# Minibinder variants against a ChsH2 zinc ribbon protein

Target, a bacterial ChsH2 rubredoxin-like zinc ribbon domain-containing protein (possibly one domain of it): MKVEEIKETKEIYSYWDLSAMKWRIESDGLTLLMEGFKEKKVLGRQCHKCGTVYVPGPTYCRKCHIDIYRIVEVKNEGTIGAFTVNLADIRGNPLEQITIVVCVKLDGSDSWLMGRLEGWTDWKKIKSGMRVKVEWSDKPKGTLSDLLNFKLIG

Starting minibinder, 66 residues: GDDDDPFFSSFIRIFISNLAKLREALQGGEDSFESYNFYVEMDKDNYDEVLDNLEDWEEFFFEFFH

Predicted starting complex, target first:
């Protein structure tokens, strides 16, 4: 589906006005992430100076202001640090299919990865701090959608 | 398929907007905000880092689709 939301497009472009070098550095991080997805792995980069593990793993450490290159694999399990639940449409009609999106810090990572949450039955029982695991597409192609969702484990 | 999908970009923007609503609640000592159409929750110690990560994702998805 290709839908143009003129108002939202304008706000997206304001974020897009950031440095072209920032885009190139972060694009390298997304490329690495998607390459790992082909093998059902989550790859990032670790700063050799401060040890911070970024996922996605760009080629720059924001804390140390140096170029970084060391590729590391993080775990496929992690902890919910933030989440949001969509309950109703713009007109106030309750949604039949509740969508939950989480920010997850995978074990071994120092940064957050976003995705849909599955494996819940009552959204009101979901709490930050709960554990999740990655669910993979059966035949990953090296795209972000190869990570289908996070699933509660526990 | 959803790495080409504008819907995913809108979803990130919605999350960022929901976090903005949560900021006032966090200042009041709460960890969540609820309205008729959404609920959002996080530990306030994570706020700046999570928001920064989501904004980075939004920027990358826009570039990736153009």

The site on the target takes in the strand from Gly81 to Asn86, neighbouring strand residues Val101, Cys103 and Met114, loops bearing Arg62 and Trp112, and helical residues Leu30 and Leu144. The binder lays two helices across this surface and pairs its second strand with the target's strand.

All structures and effects on binding here are predictions from modelled interfaces, not measurements. Each variant is made from, and compared with, the incumbent: the best design so far.

## 1. N18L

N18L is predicted to impair binding severely. Asn18, in the binder's first helix, hydrogen-bonds to the target's Thr84. Leucine is similar in size but has no polar group, which may be why the variant finds no reliable pose. The starting design remains the incumbent.

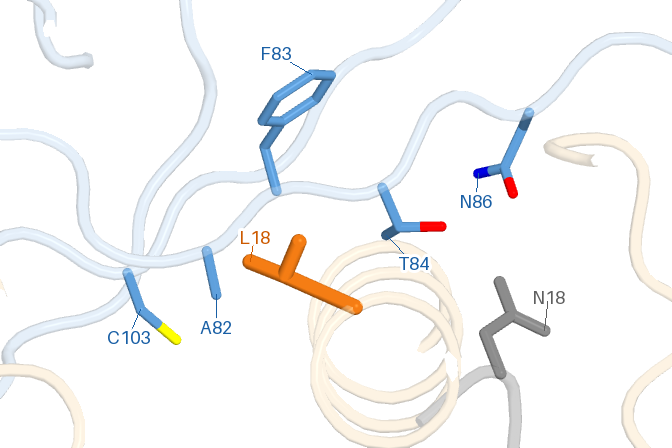
N18L overlaid on the incumbent's pose near Thr84 and Asn86, with the old side chain gray, the new one orange and target residues blue. Each close-up shows one of several predicted models, with close polar atoms joined by dashes; the text goes by what most predictions agree on, which may be fewer bonds.

## 2. K21R

With K21R, predicted binding is greatly impaired, and the swap is dropped. Lys21, in the first helix, has no lasting contact with the target, and arginine keeps its charge. Even so, no convincing pose emerges, a result the contacts do not explain.

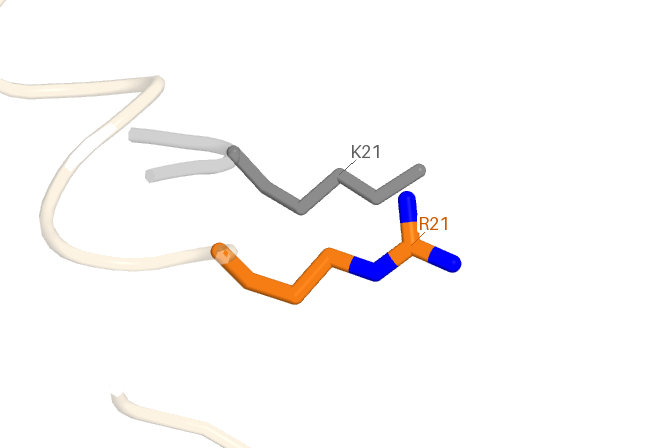
K21R overlaid on the incumbent's pose, with no target residue near enough to draw.

## 3. N18L and D52R

Together, N18L and D52R are predicted to impair binding sharply. The first removes the hydrogen bond to the target's Thr84. The second reverses a charge in the binder's second helix that has no regular partner. The pose is uncertain and the pair is discarded, but N18L does as much alone, so little is learned about Arg52.

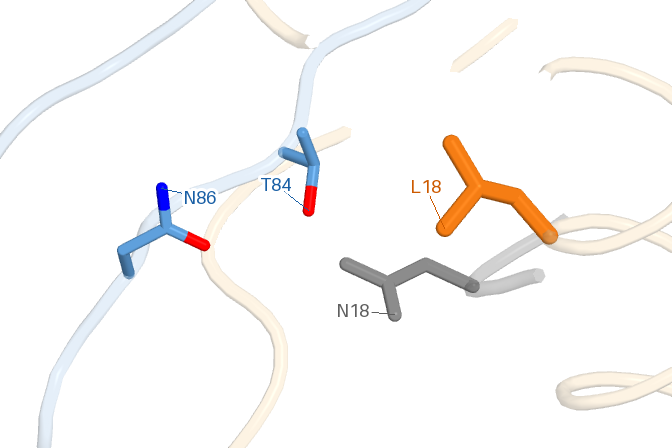
N18L overlaid on the incumbent's pose beside the target's Thr84 and Asn86.

## 4. W57Q

A large impairment is predicted for W57Q. Trp57, in the second helix, rests against the target's Leu30 and Pro56, and the glutamine variant has no dependable pose. In this design, at least, a smaller polar side chain seems unable to stand in for the ring. Trp57 stays.

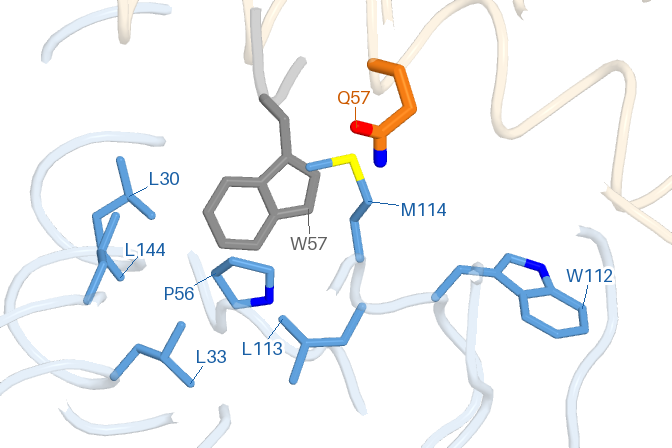
W57Q overlaid on the incumbent's pose among the target's Leu30, Leu33, Pro56 and Met114.

## 5. F38Y and E41L

Combining F38Y and E41L is predicted to impair binding badly, so neither is kept. Both lie in the binder's second strand. Phe38 only grazes the target, whereas Glu41 pairs backbones with its Phe83, lies against that residue and hydrogen-bonds to its Ser128 backbone. Leucine cannot make that side-chain bond, but with no clear pose, neither swap can be singled out.

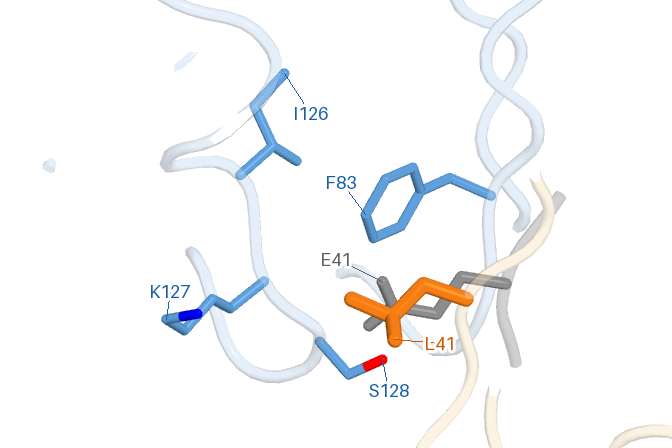
E41L near the target's Phe83, Lys127 and Ser128.

## 6. E49D, E58S and F60V

Predicted binding is heavily impaired by E49D, E58S and F60V, all in the second helix. Aspartate shortens the side chain that forms a salt bridge with the target's Lys105. Valine removes a ring lying against the target's Trp23, Glu26 and Leu30, while Glu58 has no stable contact to lose. Either shortening could contribute to the unresolved pose, and the incumbent stands.

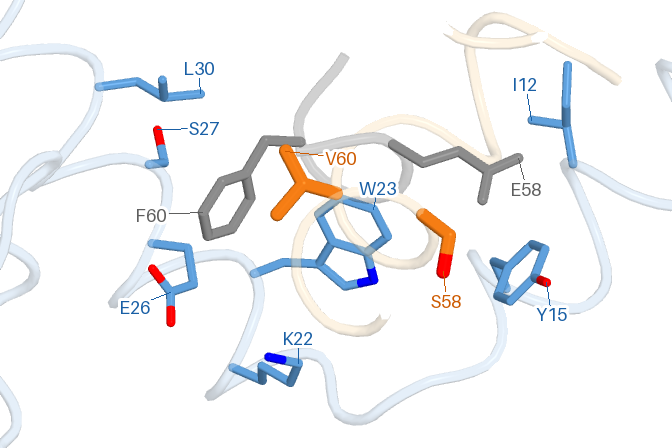
F60V and E58S overlaid on the incumbent's pose near the target's Trp23, Glu26 and Leu30.

## 7. E49V

On its own, E49V is predicted to impair binding strongly and is rejected. The binder's Glu49 pairs with the target's Lys105 and leans on its Trp112. Short, uncharged valine gives no trustworthy pose, suggesting that this position needs both reach and negative charge.

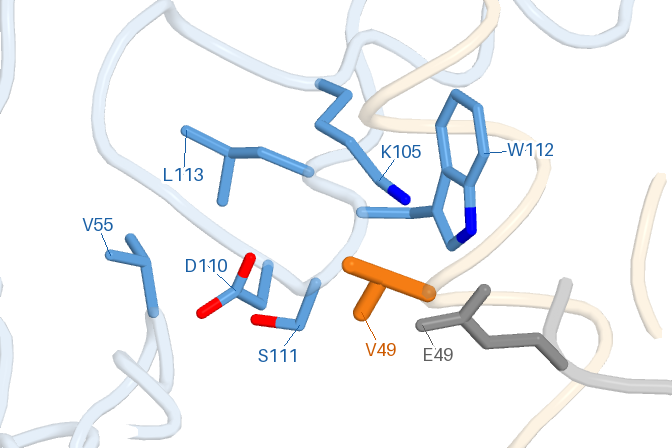
E49V overlaid on the incumbent's pose beside the target's Lys105 and Trp112.

## 8. R13H, E55I and F61K

R13H, E55I and F61K are predicted to impair binding and are set aside. Binder positions 13 and 55 make no persistent contact before or after. In the second helix, Lys61 loses the hold Phe61 had on the target's Leu144, plausibly because a charge suits that nonpolar partner poorly. The binder's Phe15 also loses Val102, and its Glu59 a salt bridge to Lys22, so the cause may be shared.

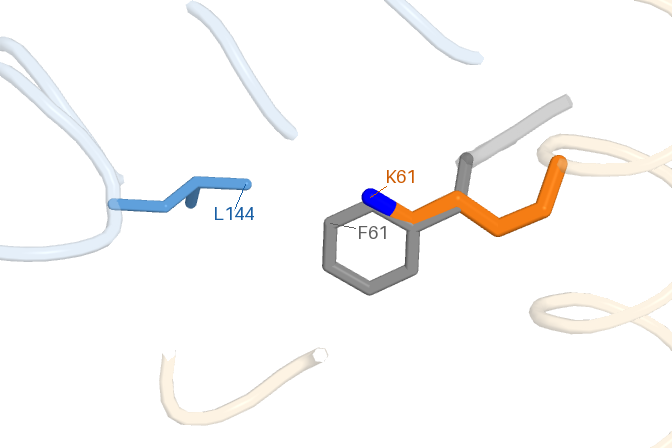
F61K beside the target's Leu144.

## 9. V40L, N46Q and E58W

The prediction for V40L, N46Q and E58W is much impaired binding. In the binder's strand, Val40 sits on the target's Thr84. In its second helix, Asn46 hydrogen-bonds to the target's Gly81 backbone and touches Trp112, while Glu58 has no fixed partner. Each swap adds bulk, so crowding is possible, but no firm pose is available to show it. None is carried forward.

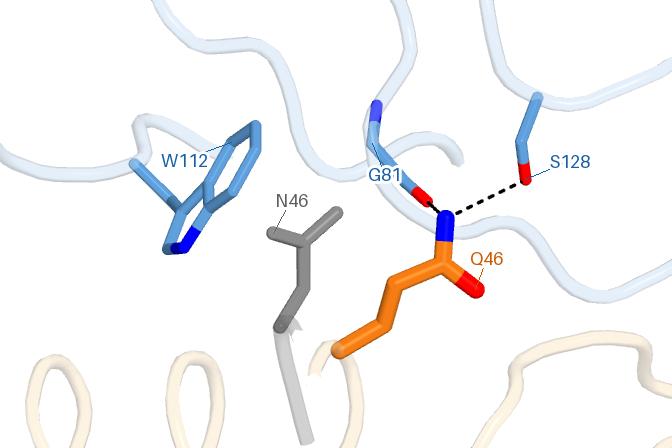
N46Q near the target's Gly81, Trp112 and Ser128.

## 10. N37Y and N53D

N37Y with N53D is predicted to improve binding. In the loop before the binder's second strand, Tyr37 keeps the backbone bonds to the target's Leu87 and Ala88 and extends its packing to Asp89. Neighbouring Tyr36 gains contact with Ala88 and a hydrogen bond to the Gly92 backbone.

In the second helix, Asp53 preserves asparagine's shape, packing and hydrogen bond at the target's Trp112, while its charge adds a salt bridge to Arg62. Either swap could account for the gain, and both enter the new incumbent.

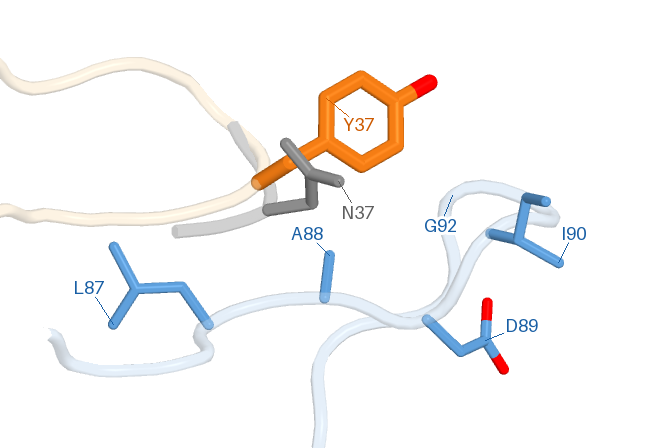
N37Y along the target's Leu87, Ala88, Asp89 and Gly92.

## 11. F11L, I14E and D52R

Predicted binding improves with F11L, I14E and D52R, and this variant becomes the incumbent. In the first helix, Leu11 trades phenylalanine's packing on the target's Thr99 and Val101 for glancing contacts, and Glu14 brushes Asn86 as isoleucine did. The binder's Arg52 now lies against the target's Arg62. Arginines can stack, but their like charges repel, and these contacts offer no clear reason for the gain.

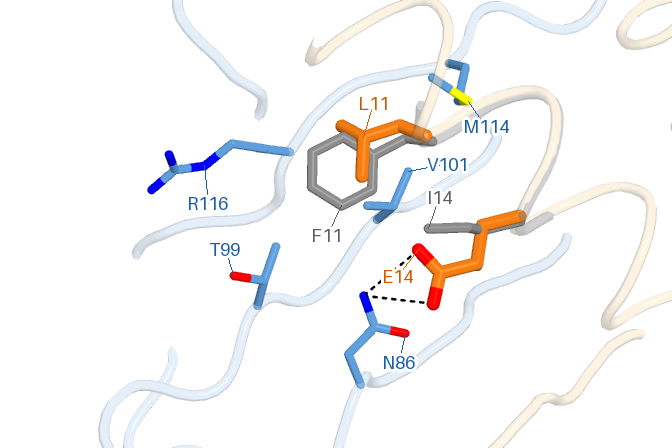
F11L and I14E near the target's Asn86, Thr99, Val101 and Met114.

## 12. N18L

In the updated incumbent, N18L is predicted to impair binding severely and is not kept. This time a pose is available: Leu18 touches the target's Thr84 without hydrogen-bonding, and the binder's Phe15 slips off Val102. Nonpolar contact appears a poor substitute for the bond to threonine.

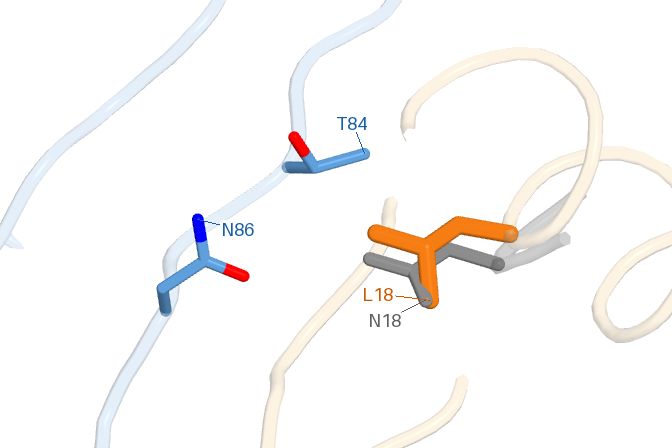
N18L beside the target's Thr84 and Asn86.

## 13. N46T, E49H and F60Y

N46T, E49H and F60Y bring a large predicted impairment, leaving the incumbent in place. Thr46 still touches the target's Gly81 but loses the hydrogen bond, and His49 gives up the Lys105 salt bridge. Tyr60 keeps the target's Leu30 while exchanging Glu26 for Ser27 and Pro56.

The whole binder shifts, pulling its Phe15 off Ala82 and Phe83 and its Phe8 off Met114. The lost polar links may have helped position it, though the swaps cannot be separated.

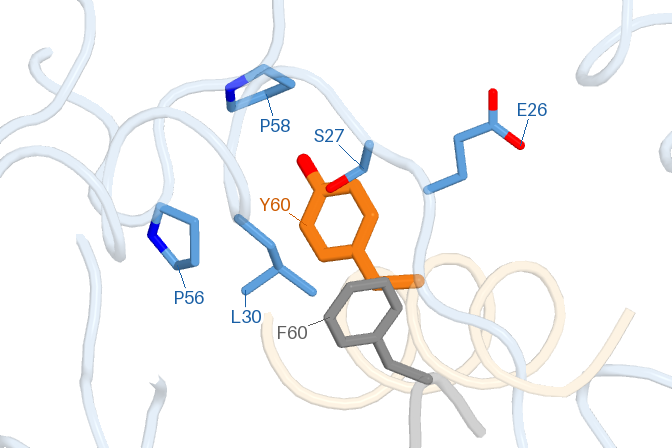
F60Y among the target's Glu26, Ser27, Leu30 and Pro56.

## 14. N18I and F65I

Pairing N18I with F65I is predicted to impair binding greatly, and both are dropped. Like leucine, Ile18 meets the target's Thr84 without a hydrogen bond. The binder's Tyr39 also loses its bond to Thr84, Phe15 leaves Val102 and Phe7 leaves Arg116. Binder position 65 has no sustained contact either way, making position 18 the likelier cause.

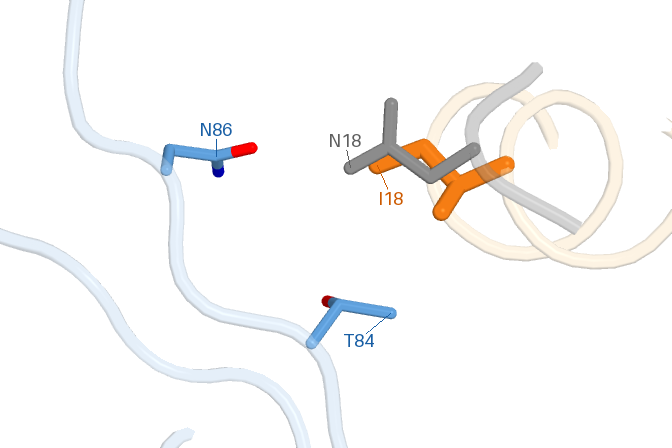
N18I beside the target's Thr84 and Asn86.

## 15. L11N

L11N is predicted to leave binding essentially unchanged, so Leu11 stays. Leucine skims the target's Val101, Met114 and Arg116, and asparagine skims only Val101. The binder's Phe7 and Phe61 lose their contacts with Arg116 and Leu144 at no evident cost. Position 11 seems peripheral enough to accept a polar residue.

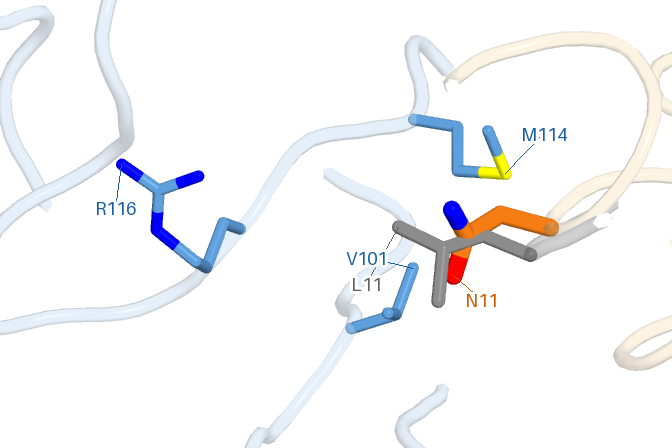
L11N near the target's Val101, Met114 and Arg116.

## 16. F61M

F61M is predicted to improve binding and joins the incumbent. Methionine keeps the contact with the target's Leu144, and the binder's Trp57 now reaches that leucine too. A flexible nonpolar chain may let the two side chains settle around it better than a rigid ring does.

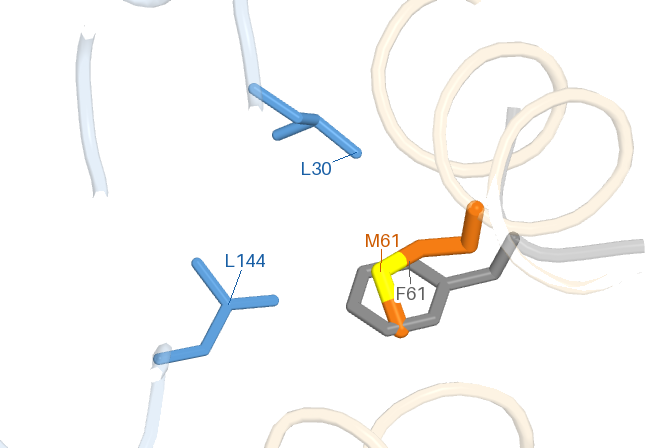
F61M beside the target's Leu30 and Leu144.

## 17. W57Q and F60M

Little change in binding is predicted for W57Q with F60M, and the incumbent is retained. Gln57 keeps the target's Pro56 and gives up Leu30, Leu33, Leu113 and Leu144, but hydrogen-bonds to the backbone of Trp112 and Met114. Met60 covers the target's Leu30, Pro56 and Pro58 as phenylalanine did.

The new bonds may offset the lost packing. Whether Met60 or the swaps adopted earlier make glutamine tolerable here, unlike in variant 4, is unresolved.

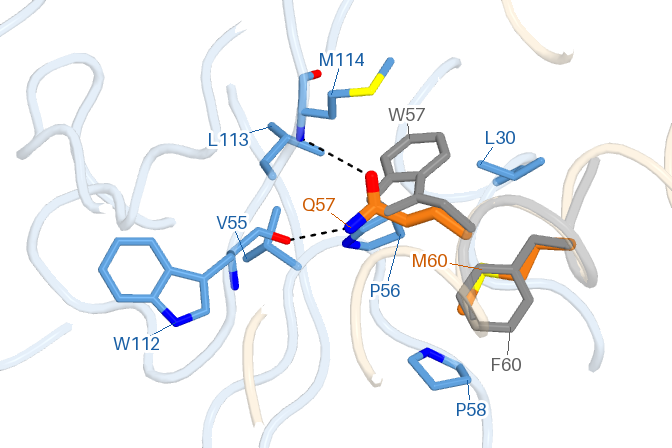
W57Q and F60M among the target's Leu30, Pro56, Pro58, Trp112 and Met114.

## The resulting design

The best design overall is variant 16: GDDDDPFFSSLIREFISNLAKLREALQGGEDSFESYYFYVEMDKDNYDEVLRDLEDWEEFMFEFFH

It carries F11L, I14E, N37Y, D52R, N53D and F61M, and is predicted to bind far better than the start, with a confidently modelled interface. In this model, its Glu14 also hydrogen-bonds to the target's Asn86.

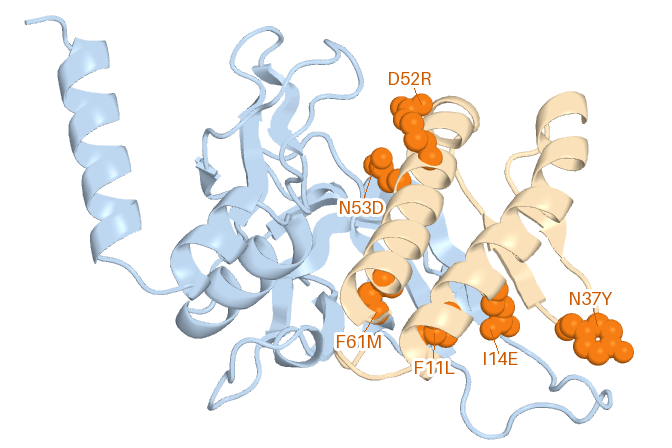
The final complex, with the target pale blue, the binder pale orange and side chains changed from the start as orange spheres.

## What the target wants

The predictions favor a nonpolar core held in place by specific polar contacts. The binder's Phe15, never swapped, spans the target's strands around Phe83, Val101 and Met114, while binder residues 37, 39 and 41 pair with the target's backbone. The best-supported side chains are the binder's Asn18, bonding to Thr84, and Glu49, reaching Lys105. Asn46 against the target's Gly81, Asp53 against its Arg62 and Tyr37 along its loop are also favored, though tested only in combinations.

Around the target's Leu30, Pro56 and Leu144, the predictions favor sizeable nonpolar side chains at binder positions 57, 60 and 61, with methionine preferred to phenylalanine at 61. Glutamine at 57 is tolerated only in the variant where it finds backbone partners, whereas position 11 appears forgiving.

They argue against aliphatic residues at binder position 18, against losing glutamate at 49 and, less firmly, against lysine at 61. Even a conservative swap away from the interface, such as K21R, cannot be assumed harmless.